# Fitting a minibinder to a phage tail assembly protein

A largely helical surface of leucine, phenylalanine, methionine and glycine, bordered by acidic residues, poses a problem of fit: a binder must cover oily side chains and exposed backbone while accommodating nearby charges. The target is a phage tail assembly protein from Shinella, possibly a single domain of it, and the binder has 90 residues. Every structure and outcome here is computed, with nothing measured.

Target sequence: MASKQFKLSVPVTVDGTTYEILHIRALRFGDLESLFGAKNEIEAMKILLARLADVPQAVISSLEIDDVGQLLGGLGDDAQKIADRLPG

Starting binder: SREREADELFILFLRLVAAIEQGREEEAERIVERMERIVRRLLRDGDAEEVAREFRRFFERAYRTYRENPSGYILLFLVFIRILRRIFEQ

The predicted pose of the binder on its target:
């Protein structure tokens, strides 16, 4: 129950699978590390979103741009919980 | 350490996104100011002021447009990610 449902405005199909809803888990500090392994900031953003939604990166690449914006806006909801869950 | 300061920037950025979503302009402005100071400290080359001004321009654009155009967060996120990566790679 640590995930949110995000209904896509336009469903996407990748490798024969159609995605209409993404299940986005809460952001964790460990996810920050994914930002540094990518070739550039665009790929880093896609890797992060793909990790949170547990989907292939190609799904993120196929999203409508407004859906990407709304996903990113939703990440702010986790800020308080991340700060409260700092180690120690 | 740079890891701890990068973690601080990340937390601040997520709080900034939340403040933008909630229309909390004064809080968003305070967060941006704090992030600008951290960027200026961590990027010790001559580009730090330009980078901080660029981040502020993208924040202001995102704040003005997020209700009508959520894609404005994309550019703000990309600039932020670029800042983090540059801090680690210098």
């Amino acid at each position: 129950m640590a995930s949110k449902q995000f209904k896509l405005s336009v469903p996407v199909t990748v490798d024969g699978t159609t995605y209409e809803i993404l299940h986005i888990r809460a952001l964790r500090f460990g996810d920050l590390e994914s930002l540094f392994g990518a070739k550039n900031e665009i790929e880093a953003m896609k890797i992060l979103l793909a990790r949170l939604a547990d989907v292939p990166q190609a799904v993120i690449s196929s999203l409508e741009i407004d859906d990407v914006g709304q996903l990113l806006g939703g990440l702010g909801d986790d800020a308080q919980k991340i700060a409260d869950r700092l180690p120690g | 350490s740079r890891e701890r300061e990068a973690d601080e920037l990340f937390i601040l950025f997520l709080r900034l996104v939340a403040a933008i979503e909630q229309g909390r302009e004064e809080e968003a402005e305070r967060i941006v100011e704090r992030m600008e100071r951290i960027v200026r400290r961590l990027l010790r080359d001559g580009d730090a002021e330009e980078v901080a001004r660029e981040f502020r321009r993208f924040f202001e654009r995102a704040y003005r447009t997020y209700r009508e155009n959520p894609s404005g967060y994309i550019l703000l996120f990309l600039v932020f990610i670029r800042i983090l990566r540059r801090i680690f790679e210098q």

All swaps are in the binder, and each mutant is built from and compared with the best design so far.

## 1. A6F

A6, in the binder's first helix, makes no steady target contact. With phenylalanine there, the mutant ranks far worse. No reliable bound arrangement emerges, so contacts cannot explain the loss. The ring may crowd the binder's own fold.

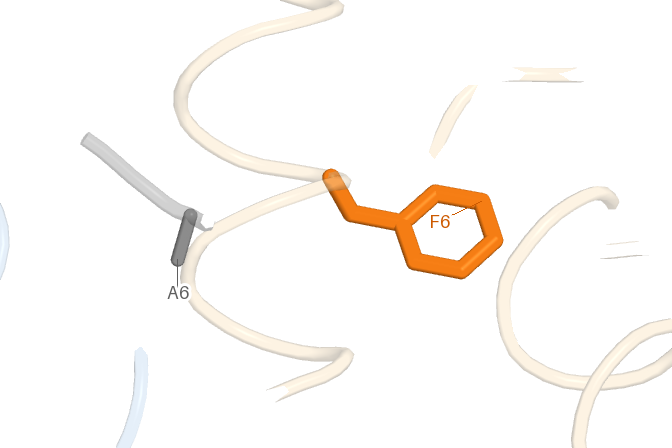
A6F overlaid on the earlier pose, with the old side chain gray, the new one orange, and no target residue (blue in close-ups) near enough to draw. In every panel, a dashed line is a polar contact in that particular model; the description keeps to bonds found in a majority of the models.

## 2. S71D and R82L

In helix 4, S71 rests against target I65, and R82 forms a salt bridge with target E41. The mutant is expected to be a much weaker binder, and its placement is uncertain. Putting a carboxylate near target D66 and removing the salt bridge are both plausible costs.

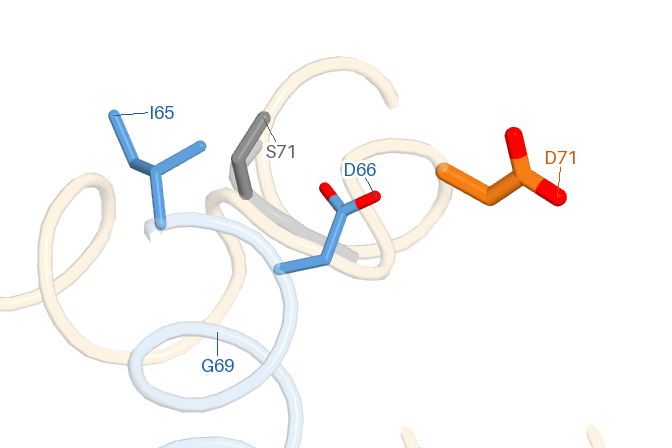
S71D overlaid on the earlier pose, beside target I65, D66 and G69.

## 3. A6Y and I11K

A6 has no regular target partner, while I11 touches target F29 and L86. This pair ranks far worse, with no dependable pose. Lysine may suit that oily patch poorly, but a ring at position 6 has already been costly alone.

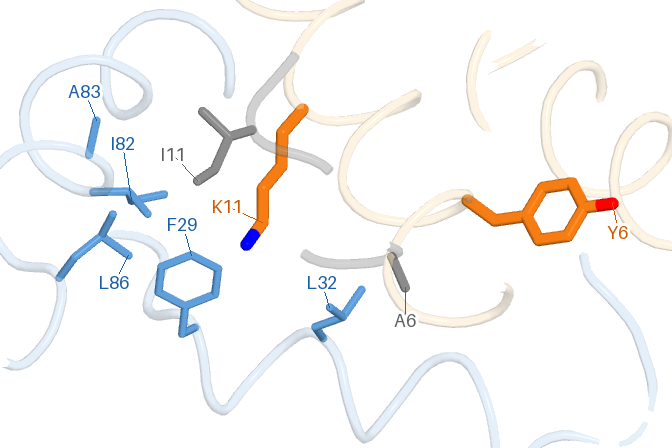
A6Y and I11K overlaid on the earlier pose, with target F29, L32, I82, A83 and L86.

## 4. I74V, F88Y and E89R

Along helix 4, I74 nestles among target M45, I65, V68 and L72, F88 meets target F36, and E89 has no steady contact. The mutant ranks better, and all three swaps carry forward.

V74 and Y88 keep the same partners, and R89 grazes target A38. Binder Y73 gains target G69, while binder L84 loosens from F36. The smaller valine may let the helix settle, though no swap can be credited individually.

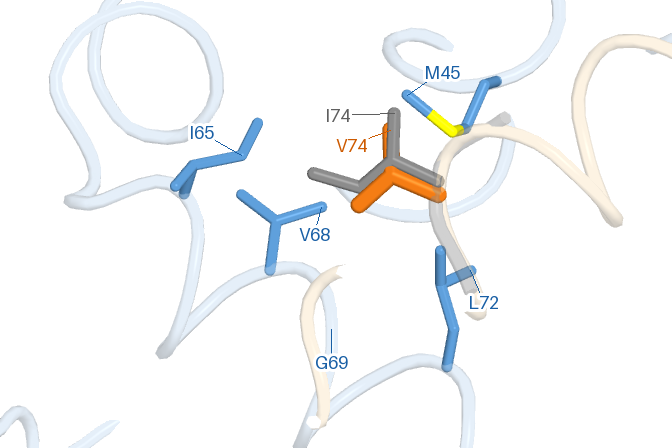
I74V among target M45, I65, V68, G69 and L72.

## 5. D7M

D7, in helix 1, lies against target F29. Methionine here is expected to give a weaker binder. M7 adds target L32, but binder Y73 loses target L72. An oily side chain may be gaining locally at the expense of fit elsewhere.

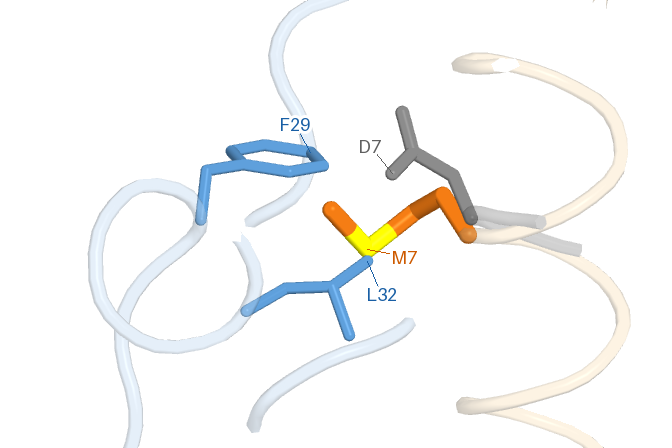
D7M beside target F29 and L32.

## 6. Y73M

Y73, in helix 4, covers target G69, L72 and G73. The mutant is expected to be a stronger binder and becomes the best design so far.

M73 retains those partners, and binder Y66 now reaches target G73, although binder E21 comes near the like-charged target D77. Glycines leave the target's backbone exposed, and flexible methionine probably follows that shallow surface more closely than a rigid ring.

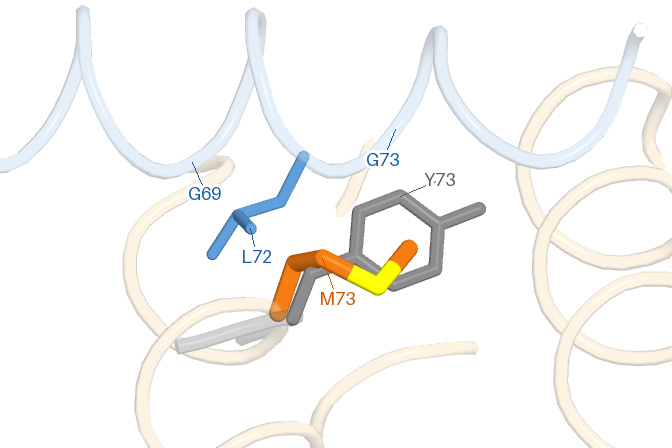
Y73M against target G69, L72 and G73.

## 7. Y63F

Y63, in helix 3, has no lasting target contact. Removing its hydroxyl leaves the ranking about the same. F63 also stays off the interface, which likely explains the indifference, and Y63 is retained.

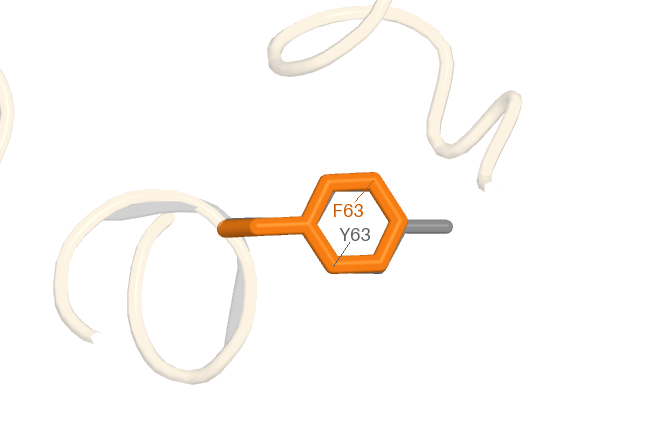
Y63F, with no target residue near enough to draw.

## 8. R82N, L84A and R85K

In helix 4, R82 leans on target E41, and L84 brushes target L32, L35 and F36. R85 hydrogen-bonds to the backbone of target L35, A38 and K39 and touches F36 and N40. Together, these swaps rank far worse.

N82 hydrogen-bonds to E41 and A84 touches F36, but K85 keeps only the bond to A38. Binder Y66 also loses target G73. Arginine's broad guanidinium group can serve several carbonyls at once, so its loss at 85 is a likely, though unisolated, cause.

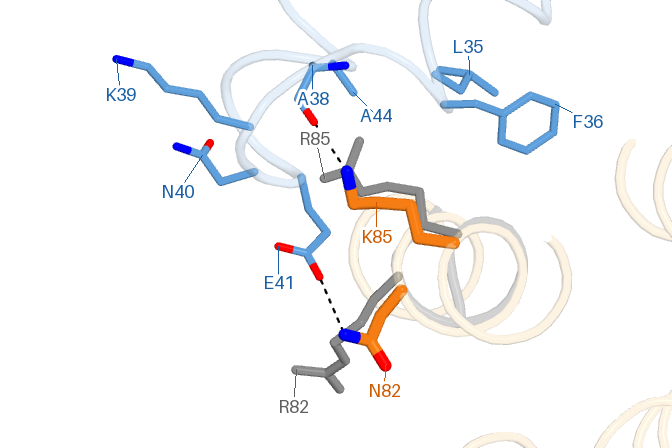
R82N and R85K near target L35, F36, A38, K39, N40 and E41.

## 9. F59Y

F59, in helix 3, has no steady target partner. The mutant ranks about level and is not kept. Y59 finds no partner either, and the fold apparently tolerates its hydroxyl.

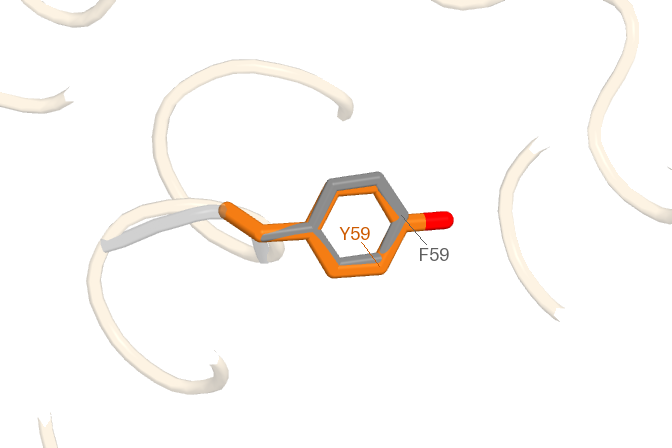
F59Y, with no target residue within drawing range.

## 10. Y88E

Y88, near the end of helix 4, lies on target F36. Glutamate makes little difference to the ranking, so tyrosine stays. E88 still touches F36, suggesting that this contact does not require a ring.

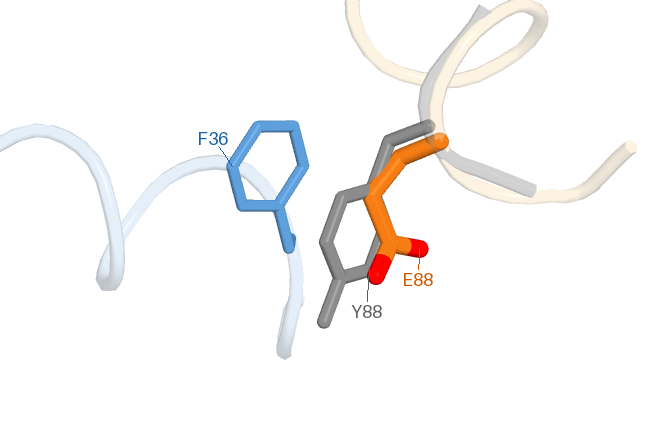
Y88E beside target F36.

## 11. N69S

N69, in the loop before helix 4, only skims target D66. Predicted binding is essentially unchanged, and N69 remains. S69 does hydrogen-bond to D66, but a bond at the rim may merely replace one with water.

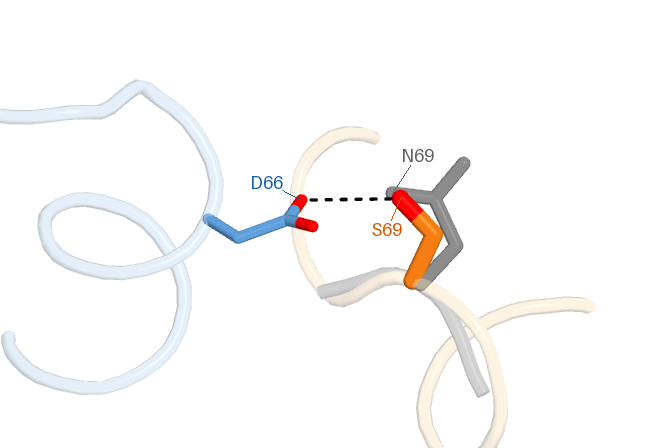
N69S beside target D66.

## 12. F77W and Y88H

F77, midway along helix 4, presses on target L72 and L75, while Y88 contacts target F36. The mutant ranks better, and both swaps are kept.

Both new residues keep the old partners. The larger indole of W77 plausibly covers the leucines more fully. Position 88's tolerance also points toward W77, but neither swap is tested alone.

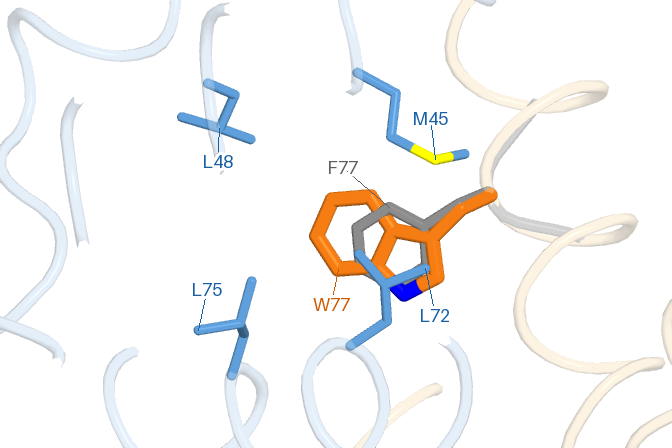
F77W among target M45, L48, L72 and L75.

## 13. E3K, Y66L and L78M

E3, in helix 1, sits near the like-charged target E33. Y66, in helix 3, touches target G73, and L78, in helix 4, meets target E41, I42 and M45. A weaker binder is expected from this combination.

K3 and L66 make no steady contact, and M78 loses E41. Binder W77 gains a hydrogen bond to target L72's backbone, and binder E21 moves from target D77 to G73. The lost packing may outweigh that bond and the eased repulsion.

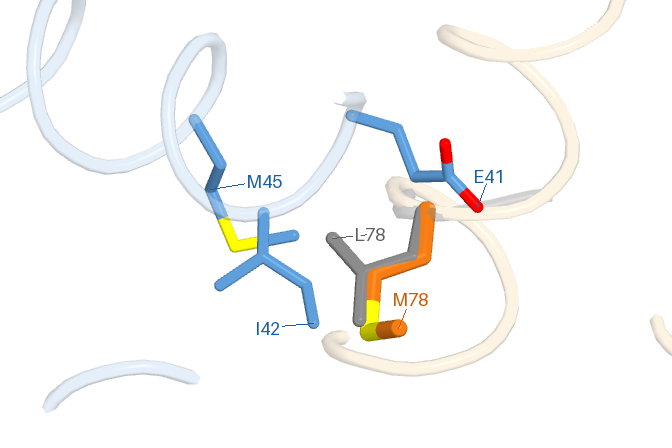
L78M beside target E41, I42 and M45.

## 14. D7M, I11V and R61E

D7 touches target F29, I11 now rests on target I82, A83 and L86, and R61, in helix 3, has no steady contact. The ranking holds roughly steady, and the swaps are not adopted. M7 adds target L32 and L86 while V11 gives up L86, perhaps an even trade. E61 remains off the interface.

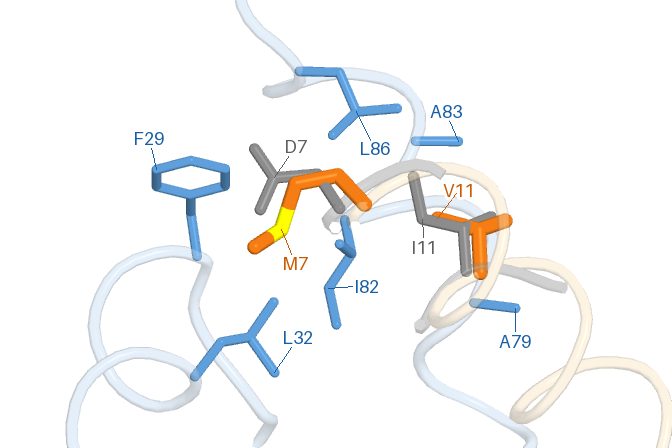
D7M and I11V near target F29, L32, I82, A83 and L86.

## 15. D7M

This swap returns alone on the updated design, where D7 still meets target F29. The mutant ranks about the same, so D7 stays. M7 reaches target F29, L32, I82 and L86, yet extra oily contact here has brought no gain in any background tried. The contacts do not fully explain why.

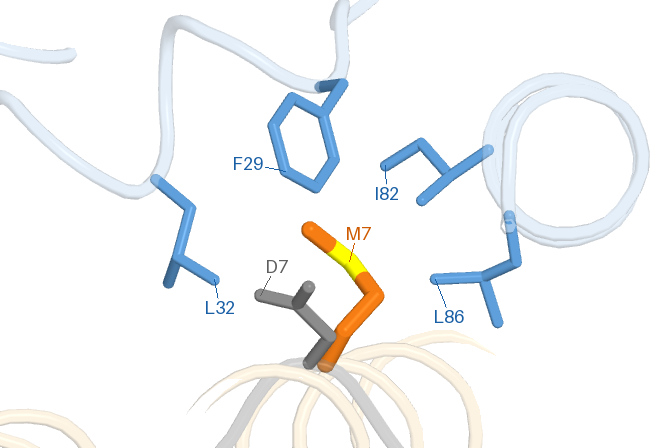
D7M among target F29, L32, I82 and L86.

## 16. I11A, L14D and L78F

In helix 1, I11 contacts target I82, A83 and L86, and L14 contacts target L27 and A79. L78 lies against target E41, I42 and M45. The mutant is expected to be a far weaker binder.

A11 and D14 lose their steady contacts, and F78 loses M45. The binder shifts, with its D7, F10 and V17 slipping from their partners and its A52 and F55 touching the target instead. Stripping hydrophobic anchors from helix 1 probably contributes, as may the bulkier F78.

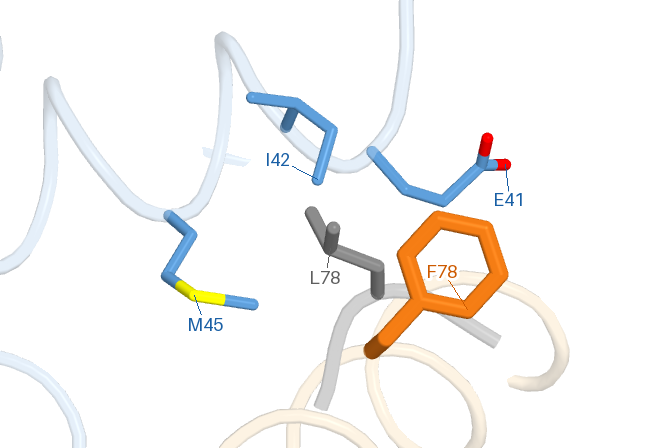
L78F beside target E41, I42 and M45.

## What the predictions favor

The best design is mutant 12, which ranks far better than the start and has a confidently predicted interface. It carries Y73M, I74V, F77W, F88H and E89R.

Final binder: SREREADELFILFLRLVAAIEQGREEEAERIVERMERIVRRLLRDGDAEEVAREFRRFFERAYRTYRENPSGMVLLWLVFIRILRRIHRQ

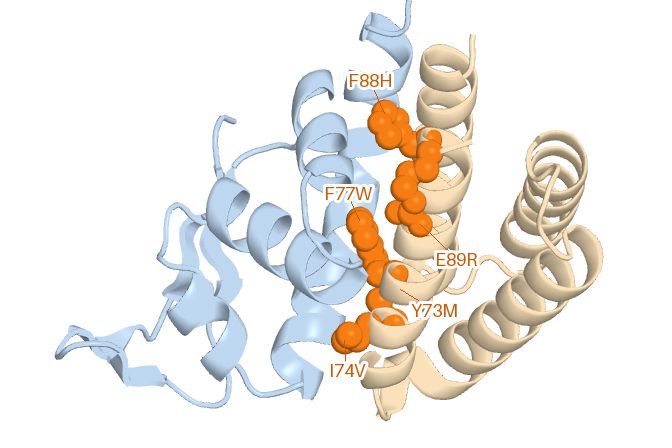
The final complex, with the target pale blue, the binder pale orange and changed side chains as orange spheres.

The predictions favor a hydrophobic face on binder helix 4. Flexible M73 suits the target's glycine-rich stretch, the clearest single gain. Compact V74, broad W77, L78 and I81 cover the patch around target M45 and L72, although the valine and tryptophan are supported only in combination. On helix 1, F10, I11 and L14 supply a second oily strip.

At the polar edge, the favored designs keep binder R82 beside target E41 and binder R85 against the backbone of target L35, A38 and K39. Binder position 88 tolerates varied side chains, and conservative swaps at 59 and 63 change little.

The predictions argue against rings at binder position 6 and, less directly, against charges at 11, 14 and 71. Added contacts alone, as with M7 or S69, are no assurance of stronger predicted binding.